# Side-chain recognition between a minibinder and an EthD domain

The surface covered by the binder is a mostly helical stretch of an EthD domain-containing protein from Dothideomycetes, together with a nearby loop. It mixes hydrophobic side chains with charged groups and accessible backbone. The binder is a helical miniprotein of 85 residues.

Target sequence: MSAKPYLKISLFIKKLPQISAEQFRAHWKGQHVDIAKANKTFMKNVRKYNQVHILPELKELARAFGQPTIDADGVAEVWVDNLDAWKEIASDEEFITKILPDEKLFLQHPIAIMLSQDHLVISEKD

Starting binder sequence: SSEEARELLRQLEEAAENGDPEEALRKLREMREKGFLSEEEYEKAKKALNLLFTLIIQAGIDPEESEDGREARKILDEIKEKLSQ

This is the structural model for those sequences.
């Protein structure tokens, strides 16, 4: 039984204009994940990590729907115990020397952030 | 404290101004290795410096506009002041 909700960190990212959406997705799912999983501080502090891929065709569907949309190509979702756990990741030497340089290869800085808590209302249905 | 410590600090600050985190971290490690910083001081300075780089690079902000950035700067200033004695 889960004892308490985690703090959810959502990082809204946009691909570099000079690469394709396919290149962005492949790099993010592949090499960037490998680098993150190799980071001891990241692995120590992260309880869950999910990638929301905002595919070009889904962006078109959302735009055609007519509501305001978020201007992003993806959302990195990271769950941690508290903000201090995230700050430990953000102050890690290998975050600076390995994660941030890899980000420059495929996404734009700055990255917008959202702090939240999930409240599950309906579990998965068939 | 020594001329050498102050020169390393200058080189660290120059590397940071040039946007070279790896060189700045190398200079900080050299200060620890030469005995200018205790292990505790080195670890505090390293975390503060890394956070400042994250704020500048990933967040794209002036660290002085962030409470965490101001605290990180305060930590580094205290160490800088010690090394200048």
């Amino acid at each position: 039984m889960s004892a308490k909700p985690y703090l959810k960190i959502s990082l809204f990212i946009k691909k570099l204009p000079q690469i394709s959406a396919e290149q962005f997705r492949a790099h993010w799912k592949g090499q960037h994940v490998d680098i993150a999983k190799a980071n001891k501080t990241f692995m120590k502090n992260v309880r869950k990590y999910n990638q929301v891929h905002i595919l070009p065709e889904l962006k078109e569907l959302a735009r055609a729907f007519g509501q305001p949309t978020i201007d992003a190509d993806g959302v990195a979702e990271v769950w941690v115990d508290n903000l201090d756990a995230w700050k430990e990741i953000a102050s890690d030497e290998e975050f600076i020397t390995k994660i941030l340089p890899d980000e420059k290869l495929f996404l734009q800085h700055p990255i917008a952030i959202m702090l939240s808590q999930d409240h599950l209302v309906i579990s998965e249905k068939d | 404290s020594s001329e050498e410590a102050r020169e390393l600090l200058r080189q660290l600050e120059e590397a940071a101004e040039n946007g070279d985190p790896e060189e700045a971290l190398r200079k900080l490690r050299e200060m620890r290795e030469k005995g200018f910083l205790s292990e505790e001081e080195y670890e505090k300075a390293k975390k503060a410096l890394n956070l400042l780089f994250t704020l500048i690079i990933q967040a794209g902000i002036d660290p002085e506009e962030s409470e965490d950035g101001r605290e990180a700067r305060k930590i580094l200033d205290e160490i800088k002041e010690k090394l200048s004695q």

Initially, binder helix 2 meets target Glu93, Ile96 and Thr97. Helix 3 runs from target Ala90 past Leu100 to the loop bearing Ile111, and helix 4 pairs binder Asp68 with target Lys87.

Every structure and binding effect described here is a computational prediction rather than a measurement. Each mutant is made from, and compared with, the incumbent, the best design up to that point. All mutations are in the binder.

## 1. K46L and N50D

Combining K46L with N50D is predicted to be severely harmful. In the starting design, helix 3 residue Lys46 grazes target Glu93, while Asn50 hydrogen-bonds to the target's Ser91 backbone and packs against Ser91, Asp92 and Ile96. The mutant has no reliable docked arrangement. Removing a positive charge and adding a negative one beside an acidic patch may cause repulsion, but neither mutation can be blamed individually.

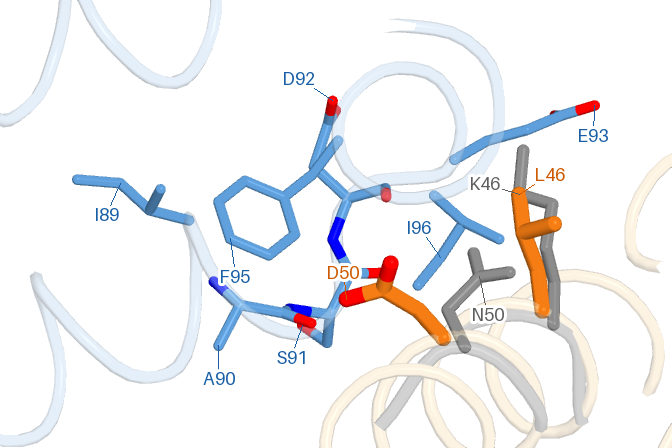
N50D and K46L, laid onto the earlier design's pose near target Ser91, Asp92, Glu93 and Ile96, with old side chains gray, new ones orange and target residues blue. Only one of the repeated predictions is pictured each time, with dashes for its possible hydrogen bonds; the description keeps to bonds found in a majority of the models.

## 2. N50H

N50H is far inferior by the score. Where asparagine sits against the target's Ser91 backbone, histidine brings a rigid ring, and the model no longer places the binder with confidence. Crowding is a plausible cause.

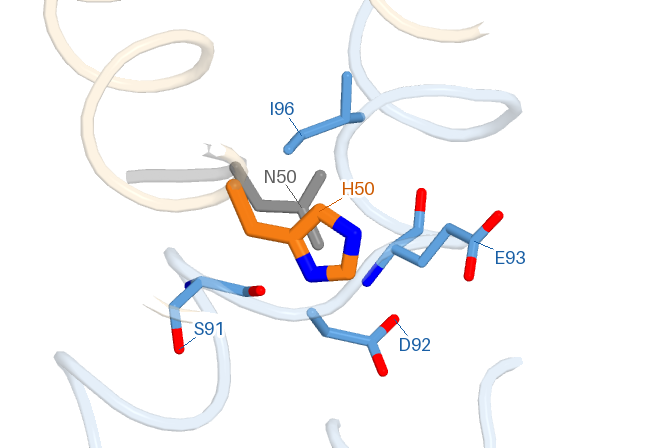
N50H beside target Ser91, Asp92, Glu93 and Ile96.

## 3. N50W

The N50W mutant underperforms badly in silico, and again no dependable complex emerges. Tryptophan offers ample hydrophobic surface to target Ile96, but its bulk probably cannot fit where asparagine does.

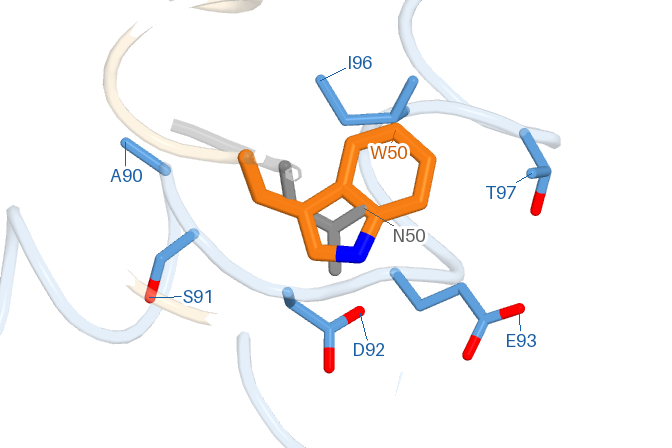
N50W with target Ala90 to Glu93, Ile96 and Thr97.

## 4. N50S

With N50S, the binder outperforms the incumbent in silico. Serine retains only the packing against target Ser91, giving up asparagine's hydrogen bond and other contacts. Its neighbours gain, however: binder Lys46 now rests on target Glu93, and binder Leu51 on Ala90 and Ser91. A smaller side chain seems to let helix 3 settle closer. This mutant becomes the incumbent.

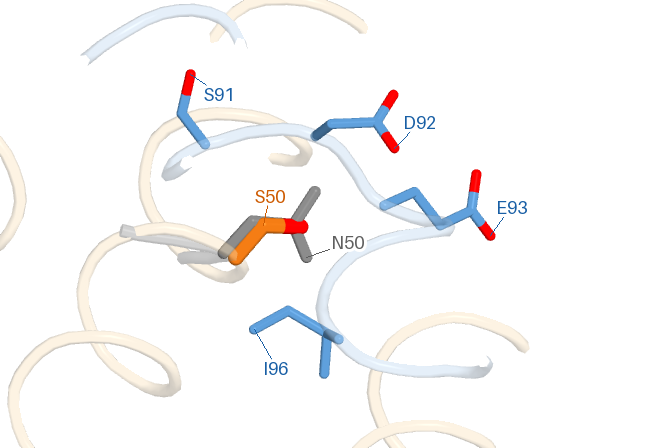
N50S facing target Ser91, Asp92, Glu93 and Ile96.

## 5. L51K

L51K is predicted to be very harmful. Leucine on helix 3 covers target Ala90 and Ser91, whereas lysine touches only Ser91, and a new contact between binder Gln58 and target His109 does not compensate. The likely cost is a positive charge placed at a partly covered site near target Lys87.

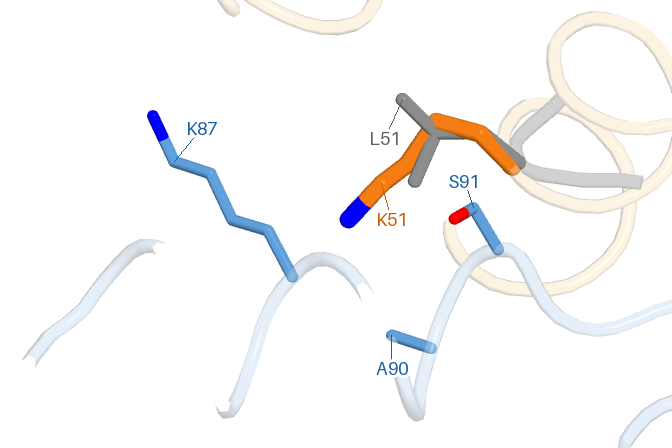
L51K near target Lys87, Ala90 and Ser91.

## 6. L25F and K47R

Together, L25F and K47R are superior by the score. On helix 2, Leu25 reaches only target Glu93, while phenylalanine also spans Ile96 and Thr97. Position 47, on helix 3, just brushes target Ser91 with either side chain. Binder Ser50 gains packing on Asp92 and a hydrogen bond to the Glu93 backbone, although binder Lys46 loses a salt bridge to Glu93. The ring's wider coverage is an attractive explanation, but this pair does not isolate it. Both mutations are carried forward.

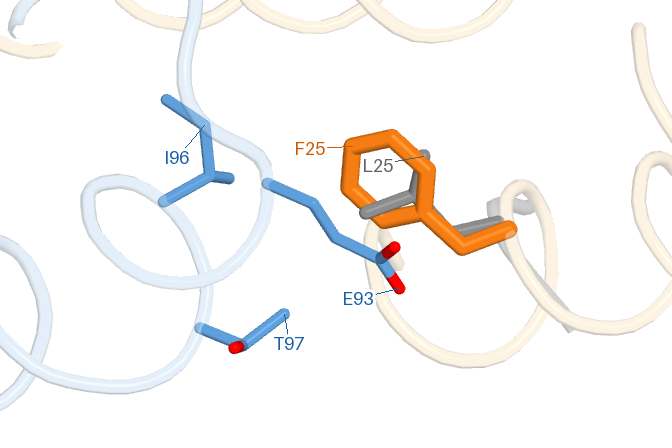
L25F against target Glu93, Ile96 and Thr97.

## 7. Q58V

Q58V underperforms in silico. Gln58, far along helix 3, packs on target Phe95, Leu100 and Ile111 and hydrogen-bonds to Glu103. Valine keeps Phe95, Ile111 and a backbone-to-backbone hydrogen bond with Ile111, and adds His109, but loses Leu100 and Glu103. The site appears to reward glutamine's reach and polar tip.

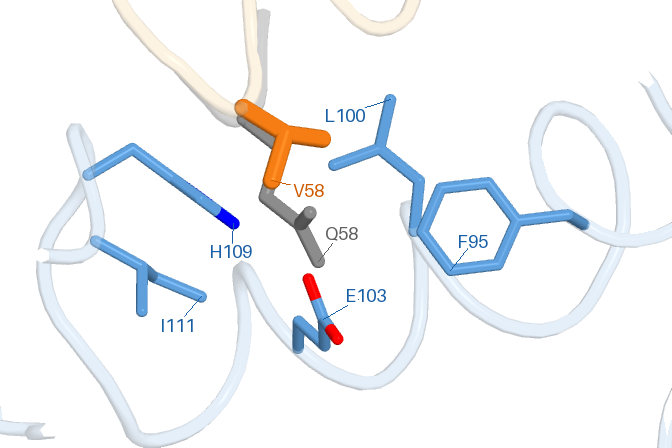
Q58V among target Phe95, Leu100, Glu103, His109 and Ile111.

## 8. T54F

The T54F mutation is predicted to be helpful. Threonine, in the middle of helix 3, hydrogen-bonds to the target's Ala90 backbone and packs on Ala90 and Phe95. Phenylalanine forfeits the bond but keeps both packing partners and extends to Trp86, while binder Gln58 leaves Phe95. Burying a ring between aromatic target residues seems to be worth more than the lost polar contact. Phe54 joins the incumbent.

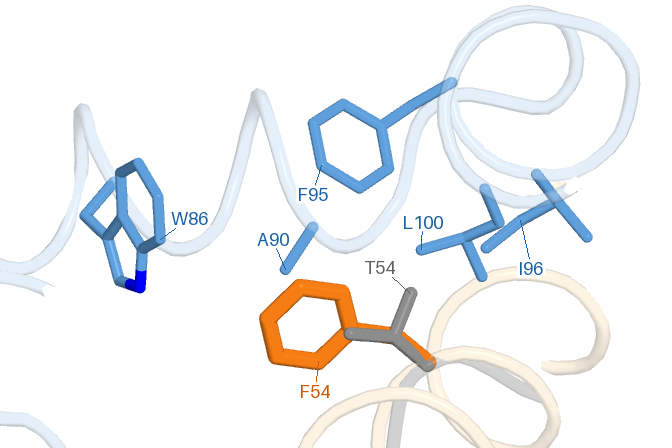
T54F with target Trp86, Ala90, Phe95, Ile96 and Leu100.

## 9. E22N and S50Q

The mutant carrying E22N and S50Q is markedly inferior by the score. Glu22 on helix 2 ordinarily rests on target Thr97, and Ser50 fits against Ser91, Asp92 and the Glu93 backbone. With both replaced, the binder's placement becomes uncertain. Glutamine's length is suspect, given the other large residues tried at position 50, though Asn22 may contribute.

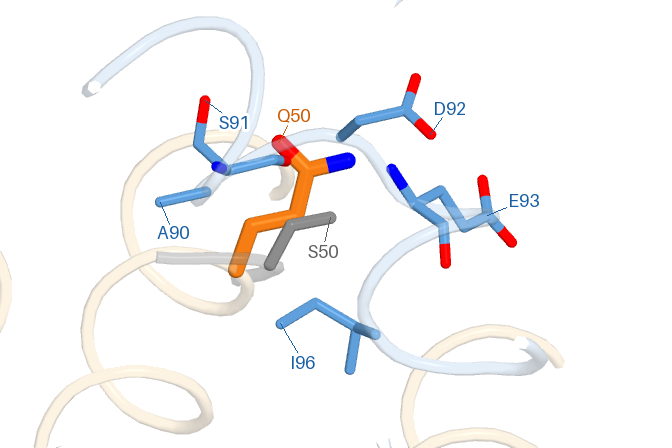
S50Q beside target Ala90 to Glu93 and Ile96.

## 10. R29H

R29H is predicted to be harmless, without offering a gain. The salt bridge from Arg29 on helix 2 to target Glu93 gives way to a histidine hydrogen bond with the same residue. Either polar partner seems adequate, and the incumbent keeps arginine.

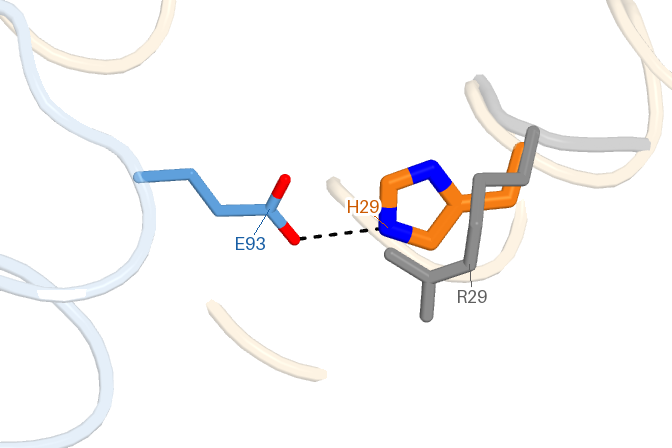
R29H opposite target Glu93.

## 11. F54V

In silico, F54V underperforms by a wide margin. Valine touches target Ala90, Phe95 and Ile96 but no longer reaches Trp86. Binder Ser50 also loses Asp92 and shifts its hydrogen bond from the Glu93 backbone to that of Ser91, and binder Leu51 parts from Ala90. Hydrophobicity alone appears insufficient: the ring may both fill the site and position the helix.

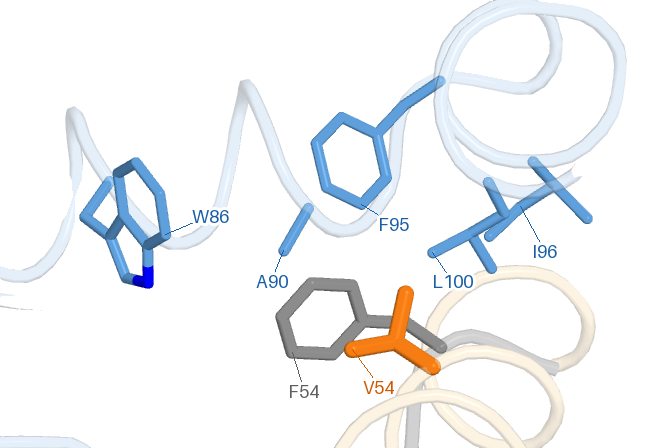
F54V with target Trp86, Ala90, Phe95, Ile96 and Leu100.

## 12. K46R and F53Y

K46R with F53Y leaves the design about level by the score. Arginine preserves lysine's packing on target Glu93 and adds a salt bridge. Tyrosine, also on helix 3, lies on target Ile96 as phenylalanine does, and binder Ile57 picks up His109. The added contacts bring no net benefit, and neither mutation is retained.

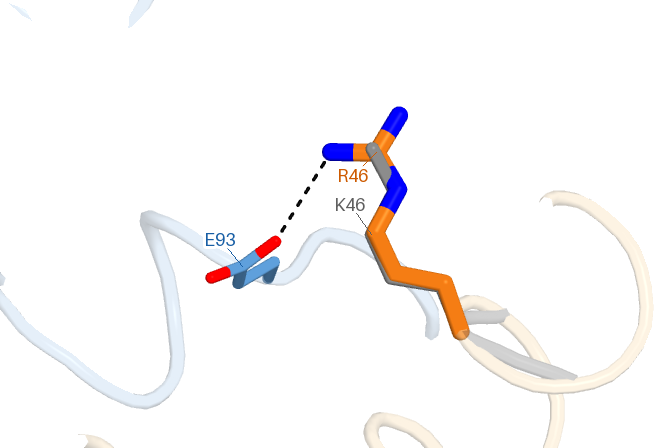
K46R beside target Glu93.

## 13. F25M

F25M is inferior by the score. Methionine holds target Glu93 but loses the ring's contacts with Ile96 and Thr97. Binder Ser50 releases Asp92, while binder Leu51 and Ile57 gain Ser91 and His109, respectively. This single mutation supports the idea that broad coverage at position 25 matters.

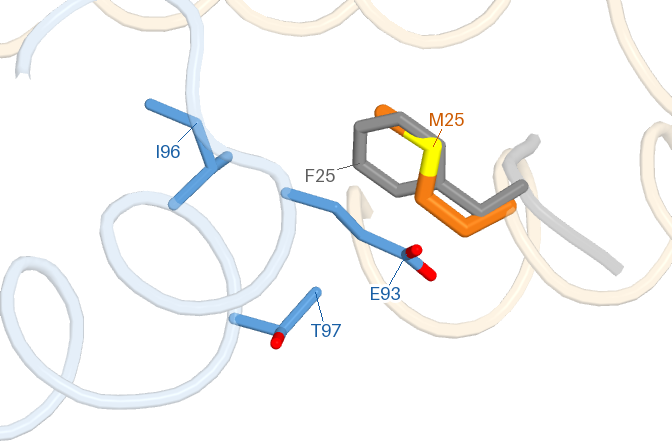
F25M near target Glu93, Ile96 and Thr97.

## 14. F54D

For F54D, the predicted effect is severely harmful. The ring that contacts target Trp86, Ala90 and Phe95 is gone, and no trustworthy bound arrangement remains. Aspartate would have to shed water to enter a largely nonpolar site, which probably compounds the loss of packing.

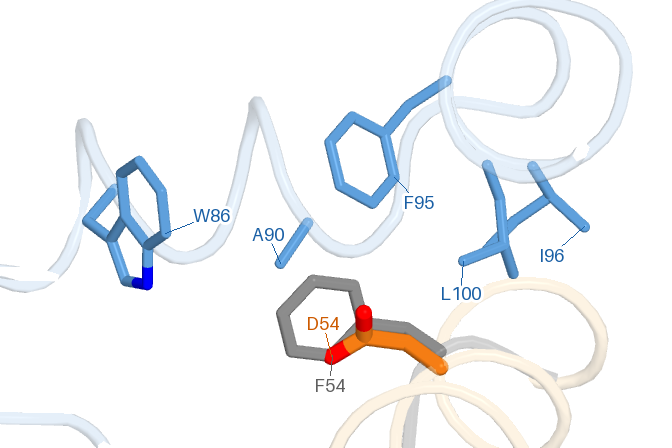
F54D amid target Trp86, Ala90, Phe95, Ile96 and Leu100.

## 15. L51M

L51M performs about as well as the incumbent in silico. Methionine exchanges leucine's contact with target Ala90 for Lys87 and Ser91, and binder Ser50 loses Asp92. Since both methionine and lysine give up Ala90, the lysine mutant's penalty more likely reflects its charge. Leucine stays.

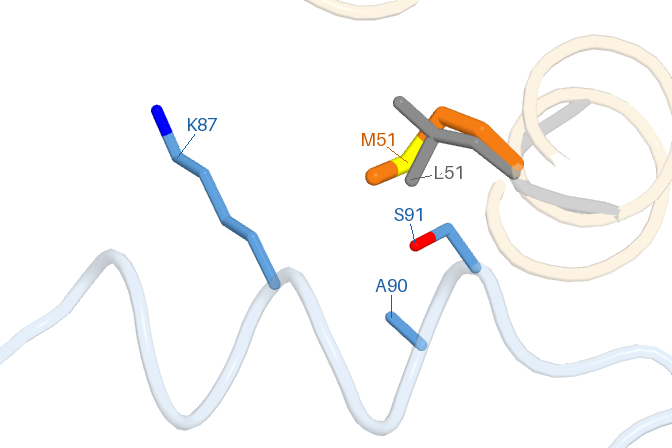
L51M alongside target Lys87, Ala90 and Ser91.

## 16. S50N

Restoring the starting residue through S50N is predicted to be very harmful. Serine's fit against target Ser91, Asp92 and the Glu93 backbone gives way to a complex that cannot be modelled confidently. Asparagine does dock in the starting design, so its effect evidently depends on the other mutations. The phenylalanines added since then may seat the binder in a way that leaves less room.

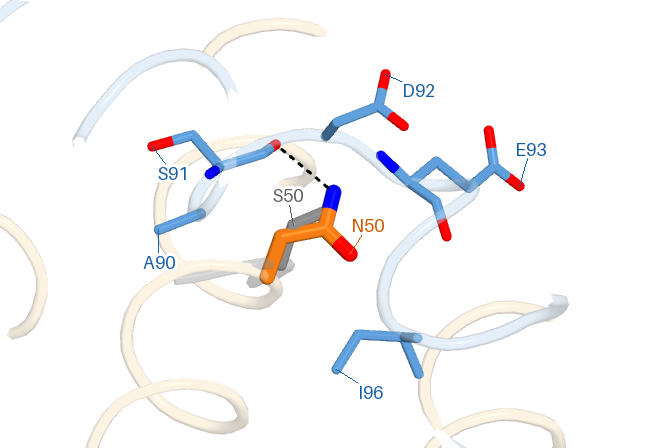
S50N beside target Ala90 to Glu93 and Ile96.

## 17. R47Y

The R47Y mutant underperforms in silico. Arginine packs on target Ser91 in the incumbent, and tyrosine does likewise, so the direct contact does not explain the difference. Nearby, binder Ser50 loses Asp92 and binder Leu51 loses Ala90. The stiff ring may displace the helix, or the positive charge may suit the acidic surroundings.

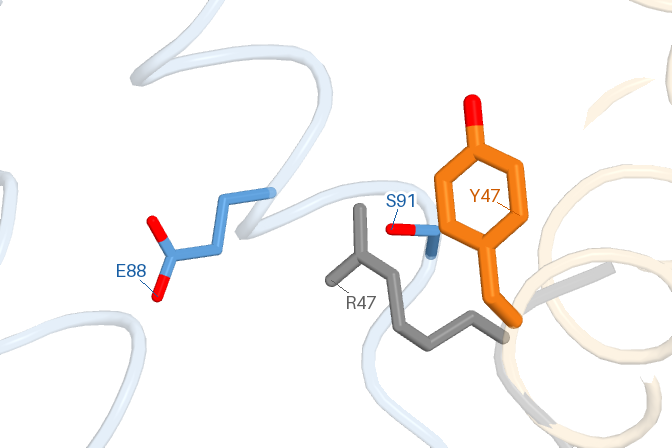
R47Y near target Glu88 and Ser91.

## 18. Y42L and A59E

Y42L plus A59E is inferior by the score. Both lie at the margins of the helix 3 interface. Tyr42 skims target Glu93, whereas leucine has no consistent partner; Ala59 skims Pro110, and glutamate also brushes Trp86 and Ile113. Binder Gln58 trades Leu100 for Phe95 and a hydrogen bond to His109, binder Lys46 swaps packing on Glu93 for a salt bridge, and binder Ser50 loses Asp92. These scattered shifts identify no single cause.

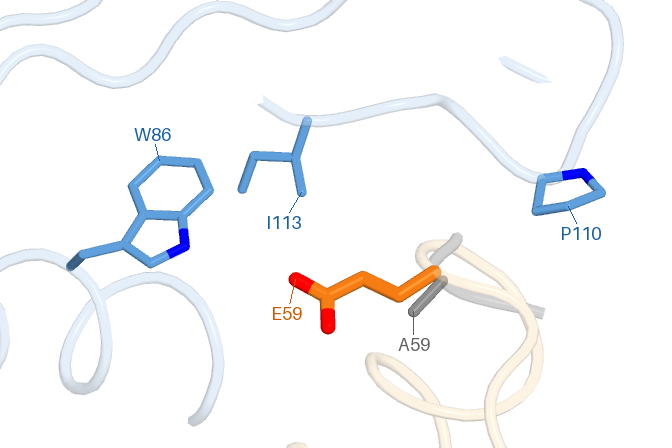
A59E near target Trp86, Pro110 and Ile113.

## 19. F25K

F25K is predicted to be strongly harmful. Lysine packs on target Glu93 and forms salt bridges with Glu93 and Glu94, but abandons Ile96 and Thr97. Binder Arg29 loses its own bridge to Glu93 and binder Ser50 loses Asp92, while binder Leu51 and Ile57 gain Ser91 and His109. Ion pairs seem a poor substitute for the ring's packing, particularly when one displaces an existing pair.

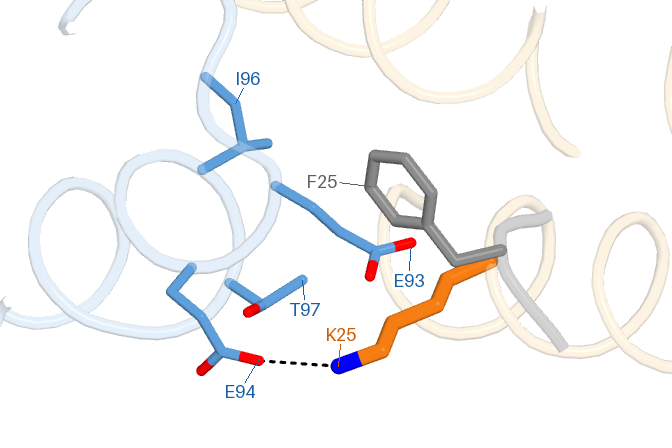
F25K with target Glu93, Glu94, Ile96 and Thr97.

## What this target wants from a binder

The best design overall is mutant 8, carrying L25F, K47R, N50S and T54F. It is far superior to the starting design by the score, and its interface is modelled with confidence.

Final binder sequence: SSEEARELLRQLEEAAENGDPEEAFRKLREMREKGFLSEEEYEKAKRALSLLFFLIIQAGIDPEESEDGREARKILDEIKEKLSQ

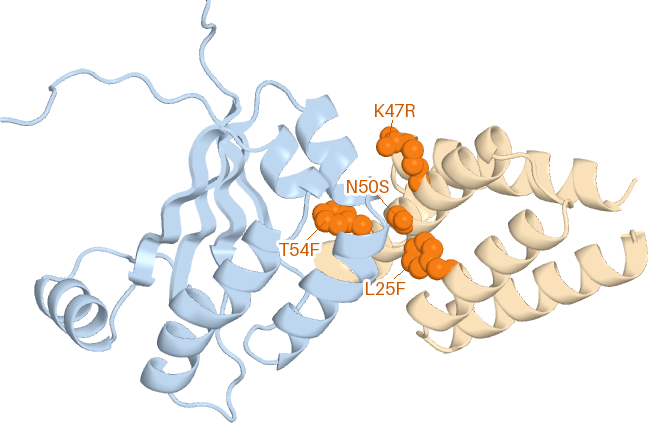
The whole final complex, with the target pale blue, the binder pale orange and side chains that differ from the start as orange spheres.

The predictions favor two aromatic anchors and a small residue at the closest fit. Binder Phe54 lies against target Trp86, Ala90 and Phe95, and binder Phe25 covers Glu93, Ile96 and Thr97. Serine at position 50 suits the target backbone around Ser91 to Glu93.

Around this core, the models prefer an uncharged, hydrophobic leucine or methionine at position 51, arginine over tyrosine at 47, and glutamine over valine at 58, where it reaches target Leu100 and Glu103. Position 29 accepts either arginine or histidine opposite Glu93. Binder Pro21 and Phe53 on target Ile96, Ile57 on Leu100, and Asp68 paired with Lys87 also support the modelled interface, though none is tested alone.

The changes to avoid, on these predictions, are anything larger than serine at 50, smaller or charged replacements for the two anchors, and lysine at 51. Additional salt bridges near target Glu93 bring no computed advantage in these mutants, and do not make up for lost aromatic packing.